Client: What is the starting design, and how does it sit on its target?

Consultant: It is a nanobody modelled against a bacterial cytidine deaminase. The structures are predictions, and every binding outcome is computed from them, not measured. Numbering runs sequentially along each chain, without an antibody scheme.

Target: MKERNRSADSMDDSIVELIRPARRARRNAVTPLTHHAVGAALEDDDGKVWIGCDIESRYPGHGITAERVALYSALASGARSFRRIAVVGTVGDGLPRPCGASLEALIEHAPNLQIILFNPGISEWASYQIRELLPSPDNISI

Starting nanobody: QVQLVESGGGLVQVGGSLRLSCVVSGSVSSTAEMGWYRQAPGKRREMVADINHRGWARYAGSVKGRFTISRDNAKKTSYLQMNNVKPEDTGVYYCRLDDDEDYWGQGTQVTVSS

In silico complex, binder last:
Amino acid sequence: MKERNRSADSMDDSIVELIRPARRARRNAVTPLTHHAVGAALEDDDGKVWIGCDIESRYPGHGITAERVALYSALASGARSFRRIAVVGTVGDGLPRPCGASLEALIEHAPNLQIILFNPGISEWASYQIRELLPSPDNISI
Amino acid sequence: QVQLVESGGGLVQVGGSLRLSCVVSGSVSSTAEMGWYRQAPGKRREMVADINHRGWARYAGSVKGRFTISRDNAKKTSYLQMNNVKPEDTGVYYCRLDDDEDYWGQGTQVTVSS
């Protein structure tokens, strides 16, 4: 994976406006096991924003990531077309990359999604098209 | 206007202890996260510890078991208790508040000497 991290000072206003609700959502994360917290803000084609945060479970496989909370709440409310997602977290020493399961769920419903990653702790962000974050573009069904 | 003021930095002997404090002034959300980051010369700023409004703390692997973060919400203060310090703990320690925006203190120097 190529490093494309940028300073937070380079974020335009449109990106900042999407990051803001993701950042607020992150503070509600339910992560009593790892204490790692991620928030997400998914923007549909109408400009409506759907939020999510990490929710852990002590039972393996029962937790859900911020990205999937945002996606599934949007789908359950009838939204079907999405253009961007902001993912905010201070996990590790880098950007909060979505896990494979979250990327698979996202690409199934938004094959051209822009993914904006922000770590406010190091003041760095990056933007990707979702296909750039998958293990192999040839495995993606379009 | 939100301001963060660190105190407690200074010189400490290897194996010794030091307690850093950060007092927040101004209007901030009750759900704001508080944290401590550090930067050694020529290195990137790195997370040391943070603590959310529920009291759930995280630590960098290099300080786990030696450092403890705590917060006093009534006093709008976070504390970093540094025990058994090592030379690699030397650096500028920055208080951080994660609210709708990022707020950072000016930093306080911690120097670990033998």
């Amino acid at each position: 994976m190529k490093e494309r991290n940028r300073s937070a000072d380079s974020m335009d206003d449109s990106i900042v406006e999407l990051i803001r609700p993701a950042r607020r959502a992150r503070r509600n994360a339910v992560t009593p096991l790892t204490h790692h917290a991620v928030g997400a803000a998914l923007e549909d084609d109408d400009g409506k924003v759907w939020i999510g945060c990490d929710i852990e479970s002590r039972y393996p496989g029962h937790g859900i990531t911020a990205e999937r909370v945002a996606l599934y709440s949007a789908l359950a409310s009838g939204a079907r077309s999405f253009r961007r997602i902001a993912v905010v977290g201070t996990v590790g020493d880098g950007l909060p990359r979505p896990c494979g399961a979250s990327l698979e769920a996202l690409i199934e419903h938004a094959p051209n999604l822009q993914i904006i990653l922000f770590n406010p702790g190091i003041s760095e962000w990056a933007s990707y098209q979702i296909r750039e974050l998958l293990p192999s573009p040839d495995n993606i069904s379009i | 206007q939100v301001q963060l003021v660190e105190s407690g930095g200074g010189l400490v002997q290897v194996g010794g202890s030091l307690r850093l404090s950060c007092v927040v002034s101004g209007s901030v959300s009750s759900t704001a996260e508080m944290g401590w980051y550090r930067q050694a010369p020529g290195k990137r700023r790195e997370m040391v510890a943070d603590i959310n409004h529920r009291g759930w703390a995280r630590y960098a692997g290099s300080v786990k078991g030696r450092f403890t973060i705590s917060r006093d919400n009534a006093k709008k203060t976070s504390y970093l208790q540094m025990n058994n310090v090592k030379p690699e703990d030397t650096g500028v320690y920055y208080c951080r508040l994660d609210d709708d925006e990022d707020y950072w203190g000016q930093g306080t120097q911690v120097t670990v000497s033998s």

The binder's acidic CDR3, helped by CDR1, faces a target helix bearing Arg23, Arg24, Arg26 and Arg27. CDR2 lies against the target's loops around His35 and Thr90, while framework residues reach its Gly121 and Glu124. Each trial mutates the best design so far, the parent.

Client: What does D99F do? The binder's Asp99 has a salt bridge to target Arg27 and backbone hydrogen bonds to Arg23 and Arg27.

Consultant: It comes out behind in the prediction. Phe99 keeps the backbone bonds and rests against Arg27, but cannot form the salt bridge. A ring seems a poor substitute for a negative charge here.

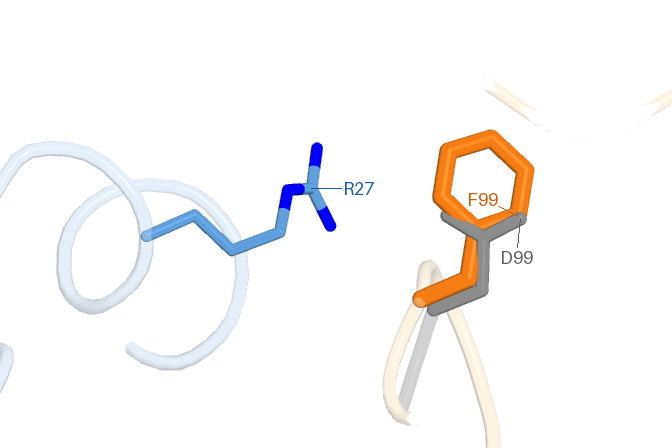
D99F beside target Arg27, with the old side chain gray, the new one orange and target residues blue. Throughout, dashed lines are the polar contacts of just the one model drawn; a bond that most other predictions lack is treated as absent in the text.

Client: And D99W/E101F/D102E? Asp99 holds those same target arginines, Glu101 only grazes Arg23, and Asp102 forms a salt bridge with it.

Consultant: The predicted effect is strongly negative, and the binder cannot be placed reliably. Trading acids for bulky aromatics probably weakens attraction to the helix, though no single mutation can be blamed.

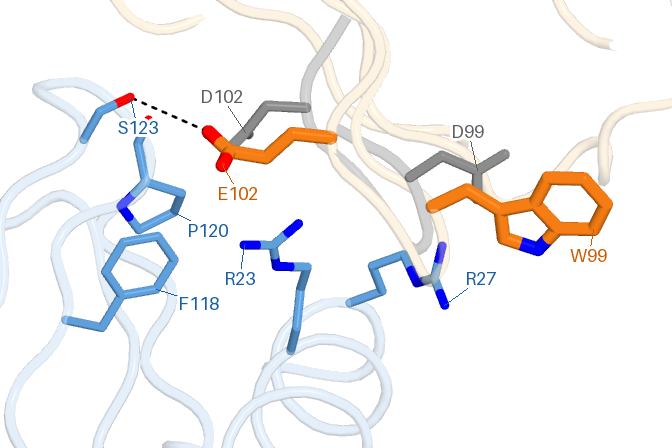
D102E and D99W with target Arg23, Arg27 and Pro120.

Client: How about T31R/A32I/R96G? The binder's Thr31 hydrogen-bonds to target Arg27, which Ala32 just brushes. Its Arg96, in CDR3, lies against target Pro120, near the like charge of Arg23.

Consultant: This underperforms badly in silico, with no dependable binding arrangement. Arginine at 31 could repel target Arg27, and glycine at 96 could loosen CDR3, but their effects cannot be separated.

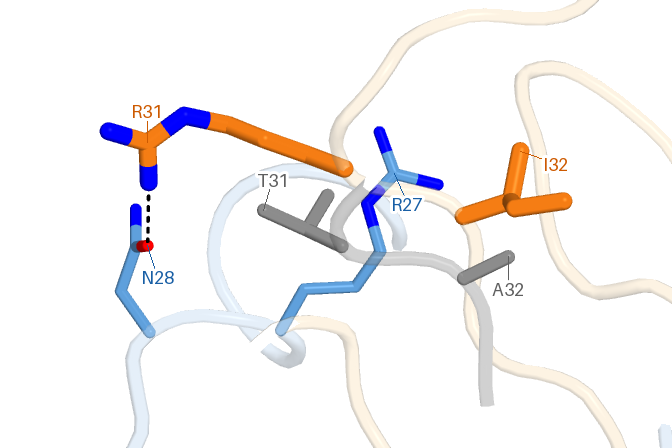
T31R and A32I near target Arg27 and Asn28.

Client: What about E33D/D98Y? Glu33 in CDR1 pairs with target Arg26, and Asp98 in CDR3 bridges Arg23 and Arg26.

Consultant: It comes out far behind in the prediction, and its position on the target is uncertain. One acid is shortened and the other removed, so target Arg26 may be left poorly paired.

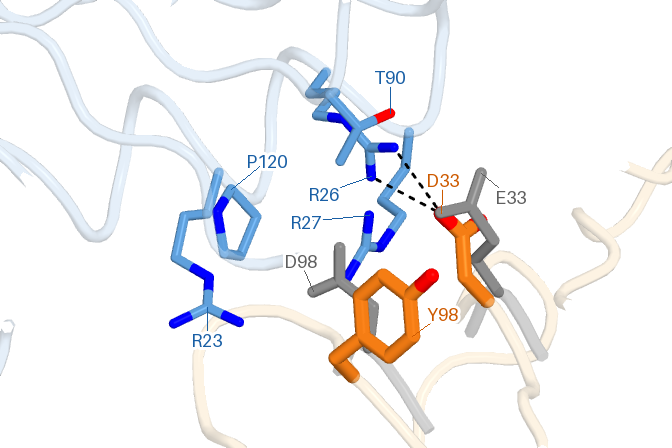
D98Y and E33D with target Arg23, Arg26 and Arg27.

Client: What happens with R58L? Arg58 in CDR2 touches target His35 and His36 and hydrogen-bonds to Thr90, but sits near the positive Arg26.

Consultant: The predicted effect is about neutral, so the starting design remains the parent. Leu58 keeps only the contact with His36. Relief from charge repulsion may offset the lost hydrogen bonds.

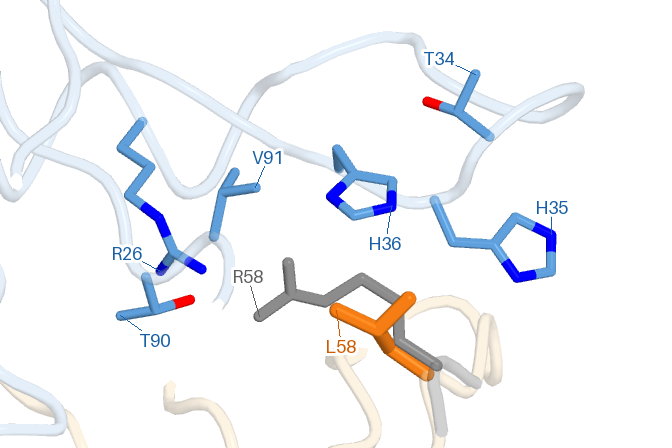
R58L with target Arg26, His35, His36 and Thr90.

Client: And T31S/A57D/D98E? The binder's Thr31 leans on and hydrogen-bonds to target Arg27, Ala57 in CDR2 bonds to His35 through its backbone, and Asp98 bridges Arg23 and Arg26.

Consultant: This outperforms the parent in silico and replaces it. Ser31 and Asp57 preserve the hydrogen bonds, while Glu98 keeps its salt bridges and also lies along Arg23. The binder's Asp99, however, loses its Arg27 salt bridge and its backbone bond to Arg23. The extra negative charge might help, but the contacts do not clearly explain the gain.

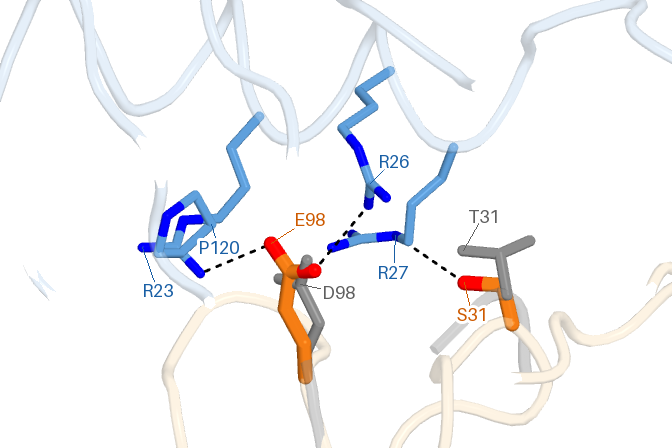
D98E and T31S with target Arg23, Arg26 and Arg27.

Client: What does V28T do? Val28 in CDR1 makes no lasting contact with the target.

Consultant: The prediction is essentially unchanged, and the mutation is not kept. Thr28 also stays clear of the target, which probably explains why a polar group of similar size matters so little.

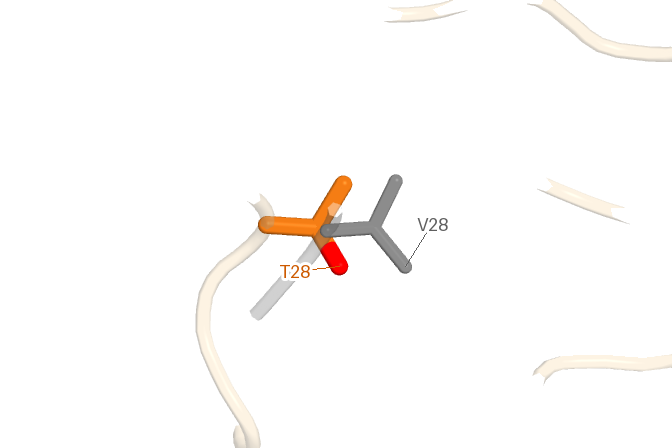
V28T, with no target residue close enough to be drawn.

Client: How does R58I/R96K/D102E fare? In this parent, Arg58 touches target His35 and hydrogen-bonds to His36 and Thr90. Arg96 rests against Gly121, and Asp102 pairs with Arg23.

Consultant: It comes out behind in the prediction. Ile58 touches both histidines without hydrogen bonding, and Lys96 hardly reaches Gly121. Glu102 keeps the salt bridge and, along with Glu98, gains contact with target Pro120. Since leucine at 58 is tolerated in the starting design, the weaker contact at 96 is a plausible cause, though it is not isolated.

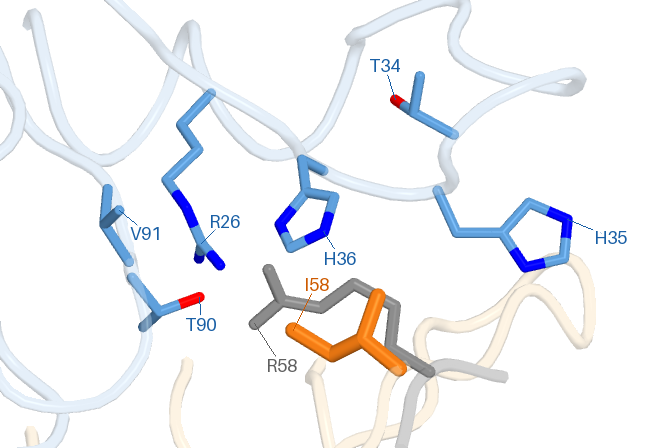
R58I with target His35, His36 and Thr90.

Client: And R58L/R96S, where Arg58 again holds the target's histidines and Thr90, and Arg96 meets Gly121?

Consultant: The predicted effect is large and negative. Leu58 still touches the histidines, but Ser96 loses hold of the target. Elsewhere in the binder, Ser31 loses its hydrogen bond to Arg27, while Asp99 regains its backbone bond to Arg23. Suspicion falls on shortening residue 96, with the caveat that R58L alone is neutral in a different parent.

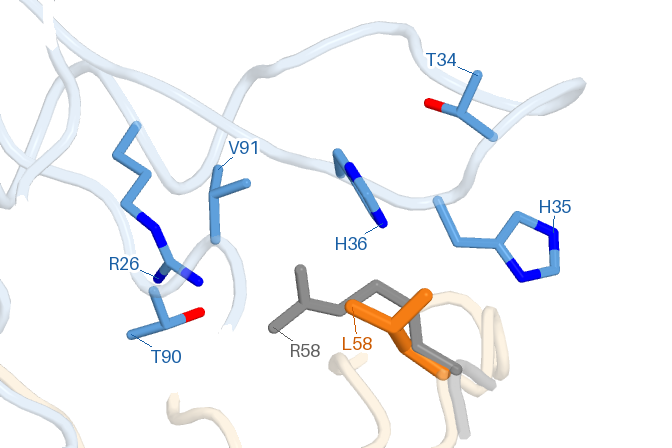
R58L with target Arg26, His35, His36 and Thr90.

Client: What about D99K? Asp99 now holds target Arg27 only through a backbone hydrogen bond.

Consultant: It underperforms in silico. Lys99 retains that bond, but the binder's Ser31 loses its own to Arg27. Together with D99F, this suggests that negative charge at 99 helps near the arginines even without a direct salt bridge.

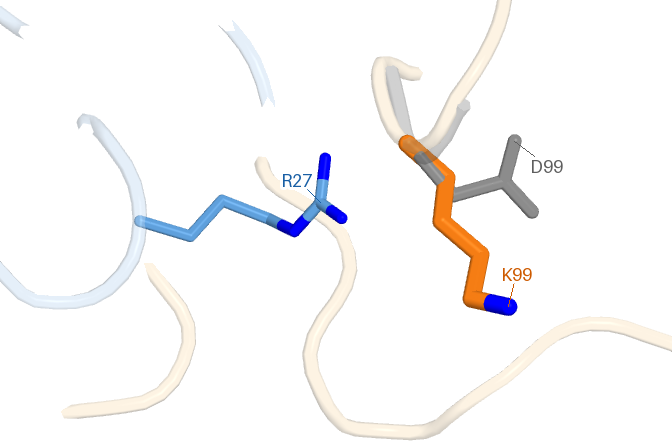
D99K beside target Arg27.

Client: And D57I/D102W? Asp57 has a backbone bond to target His35, and Asp102 a salt bridge to Arg23.

Consultant: That comes out far behind in the prediction, with no trustworthy placement. The contact at 57 needs no particular side chain, so replacing Arg23's partner with a large indole seems the likelier problem, although both changes remove an acid.

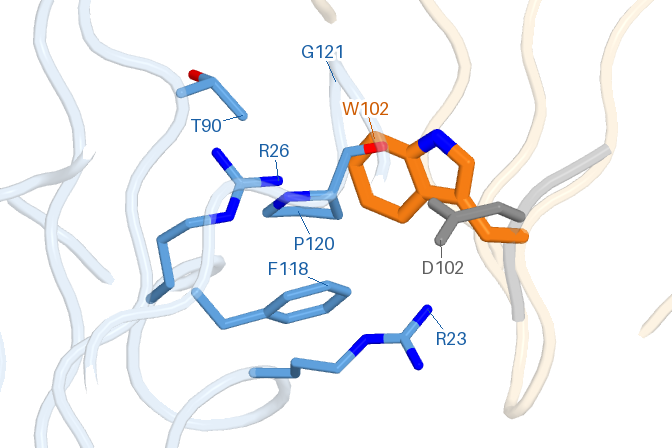
D102W with target Arg23, Phe118 and Pro120.

Client: What does E98K/D99N do? Glu98 bridges target Arg23 and Arg26, and the backbone of Asp99 bonds to Arg27.

Consultant: Its predicted effect is sharply negative, and no convincing complex emerges. Reversing one charge and neutralizing its neighbour probably turns attraction to the helix into local repulsion.

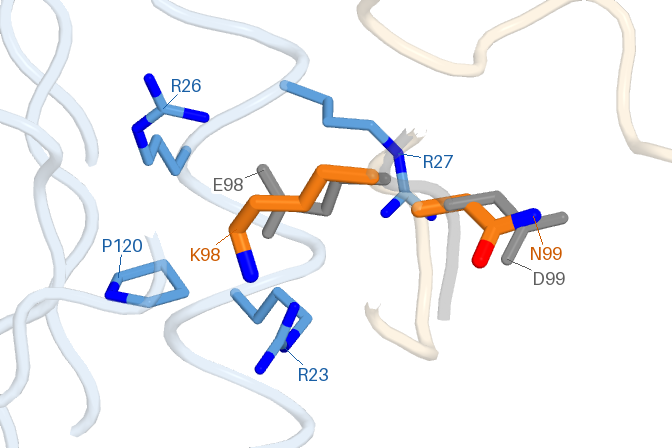
E98K/D99N laid onto the parent's pose, with target Arg23, Arg26 and Arg27.

Client: How about D100Q/D102M? Asp100 forms salt bridges with target Arg24 and Arg27, and Asp102 with Arg23.

Consultant: The variant underperforms by a wide margin in silico, and where it sits is unresolved. Glutamine can hydrogen-bond and methionine can pack, but neither balances an arginine's charge, which is the likely shortcoming.

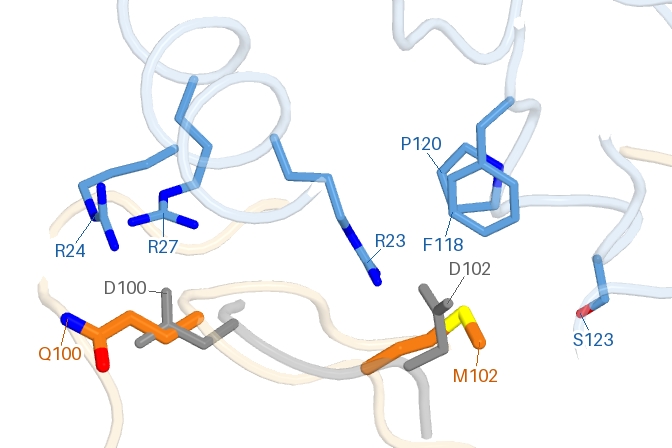
D102M and D100Q with target Arg23, Arg24 and Arg27.

Client: And S31D/D57Y? Ser31 hydrogen-bonds to target Arg27, and Asp57 bonds to His35 through its backbone.

Consultant: It comes out far ahead in the prediction and becomes the parent. Asp31 makes a salt bridge and a backbone bond to Arg27, whereas Tyr57 only skims His35.

The wider interface shifts too. The binder's Asp50 now pairs with target Arg26, Asn52 bonds to the backbone of Arg27, and Arg45 to that of Gly121. Its Arg54 and Trp56 give up contacts with the target loop from Ala29 to Thr31. The new charge pair is an attractive explanation, but Tyr57 may contribute to the rearrangement.

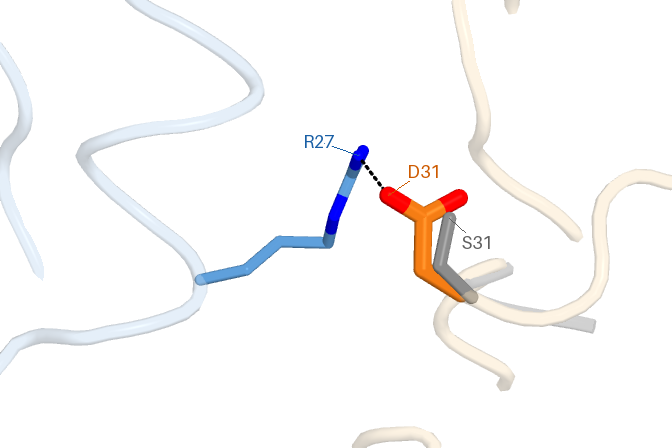
S31D beside target Arg27, with the old binder laid onto the new pose.

Client: What happens with E98D? Glu98 now lies along target Arg23 and forms salt bridges with Arg23, Arg26 and Arg27.

Consultant: The predicted effect is positive, and this becomes the parent. Asp98 retains those contacts and adds a backbone hydrogen bond to Arg27, although the binder's Asp100 loses one to Arg23. The shorter acid may let the loop settle closer in this arrangement. This restores the starting residue, so the earlier gain that includes D98E need not owe anything to glutamate.

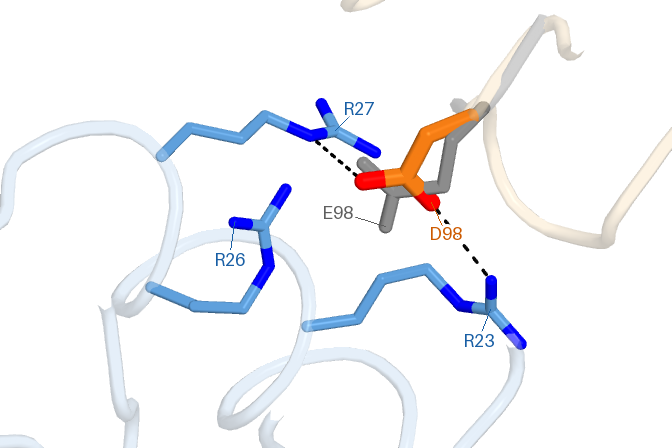
E98D with target Arg23, Arg26 and Arg27.

Client: What about R58E/D100Y/D102E? Arg58 now bonds to the target backbone at Arg26, Arg27 and Ala29, and touches His35 and Ala37. Asp100 rests against Arg20 and pairs with Arg24, while Asp102 pairs with Arg23.

Consultant: It falls far behind in the prediction and has no reliable placement. Glutamate cannot donate hydrogen bonds to backbone carbonyls as arginine does, and tyrosine cannot form a salt bridge with Arg24. Either loss could matter, as could the longer acid at 102.

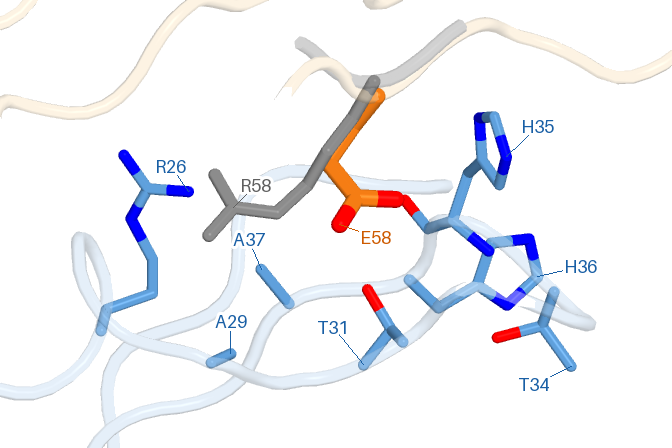
R58E laid onto the parent's pose, with target Arg26, Ala29 and His35.

Client: Which design is best overall?

Consultant: The one obtained with E98D. It differs from the start only by T31D/A57Y, yet comes out far ahead in the prediction, with a confidently modelled interface.

Final nanobody: QVQLVESGGGLVQVGGSLRLSCVVSGSVSSDAEMGWYRQAPGKRREMVADINHRGWYRYAGSVKGRFTISRDNAKKTSYLQMNNVKPEDTGVYYCRLDDDEDYWGQGTQVTVSS

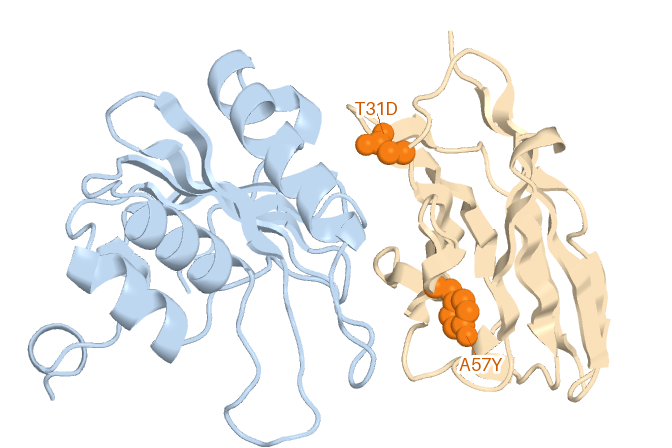
The whole final complex, with the target pale blue, the binder pale orange and side chains that differ from the start as orange spheres.

Client: So what does this target want from a binder?

Consultant: The predictions favor acids arrayed along its arginine-rich helix. The binder's Asp31 meets target Arg27, Glu33 and Asp50 meet Arg26, Asp100 meets Arg24, and Asp102 meets Arg23. Asp98 sits centrally among Arg23, Arg26 and Arg27, where aspartate does better than glutamate in the final arrangement. Position 99 also prefers its acid.

They do not favor removing every positive charge. Arg96 lies by target Pro120, and every variant replacing it does worse, though always alongside other mutations. Arg58 is replaceable by leucine at the start but bonds to the target backbone in the final model. Framework Arg44 pairs with target Glu124, while Tyr37, Arg45 and Trp104 gather around Gly121. Tyr57 accompanies the large gain without an established role.

Above all, the predictions argue against swapping the CDR3 acids for aromatic, neutral or positive side chains, especially several at once.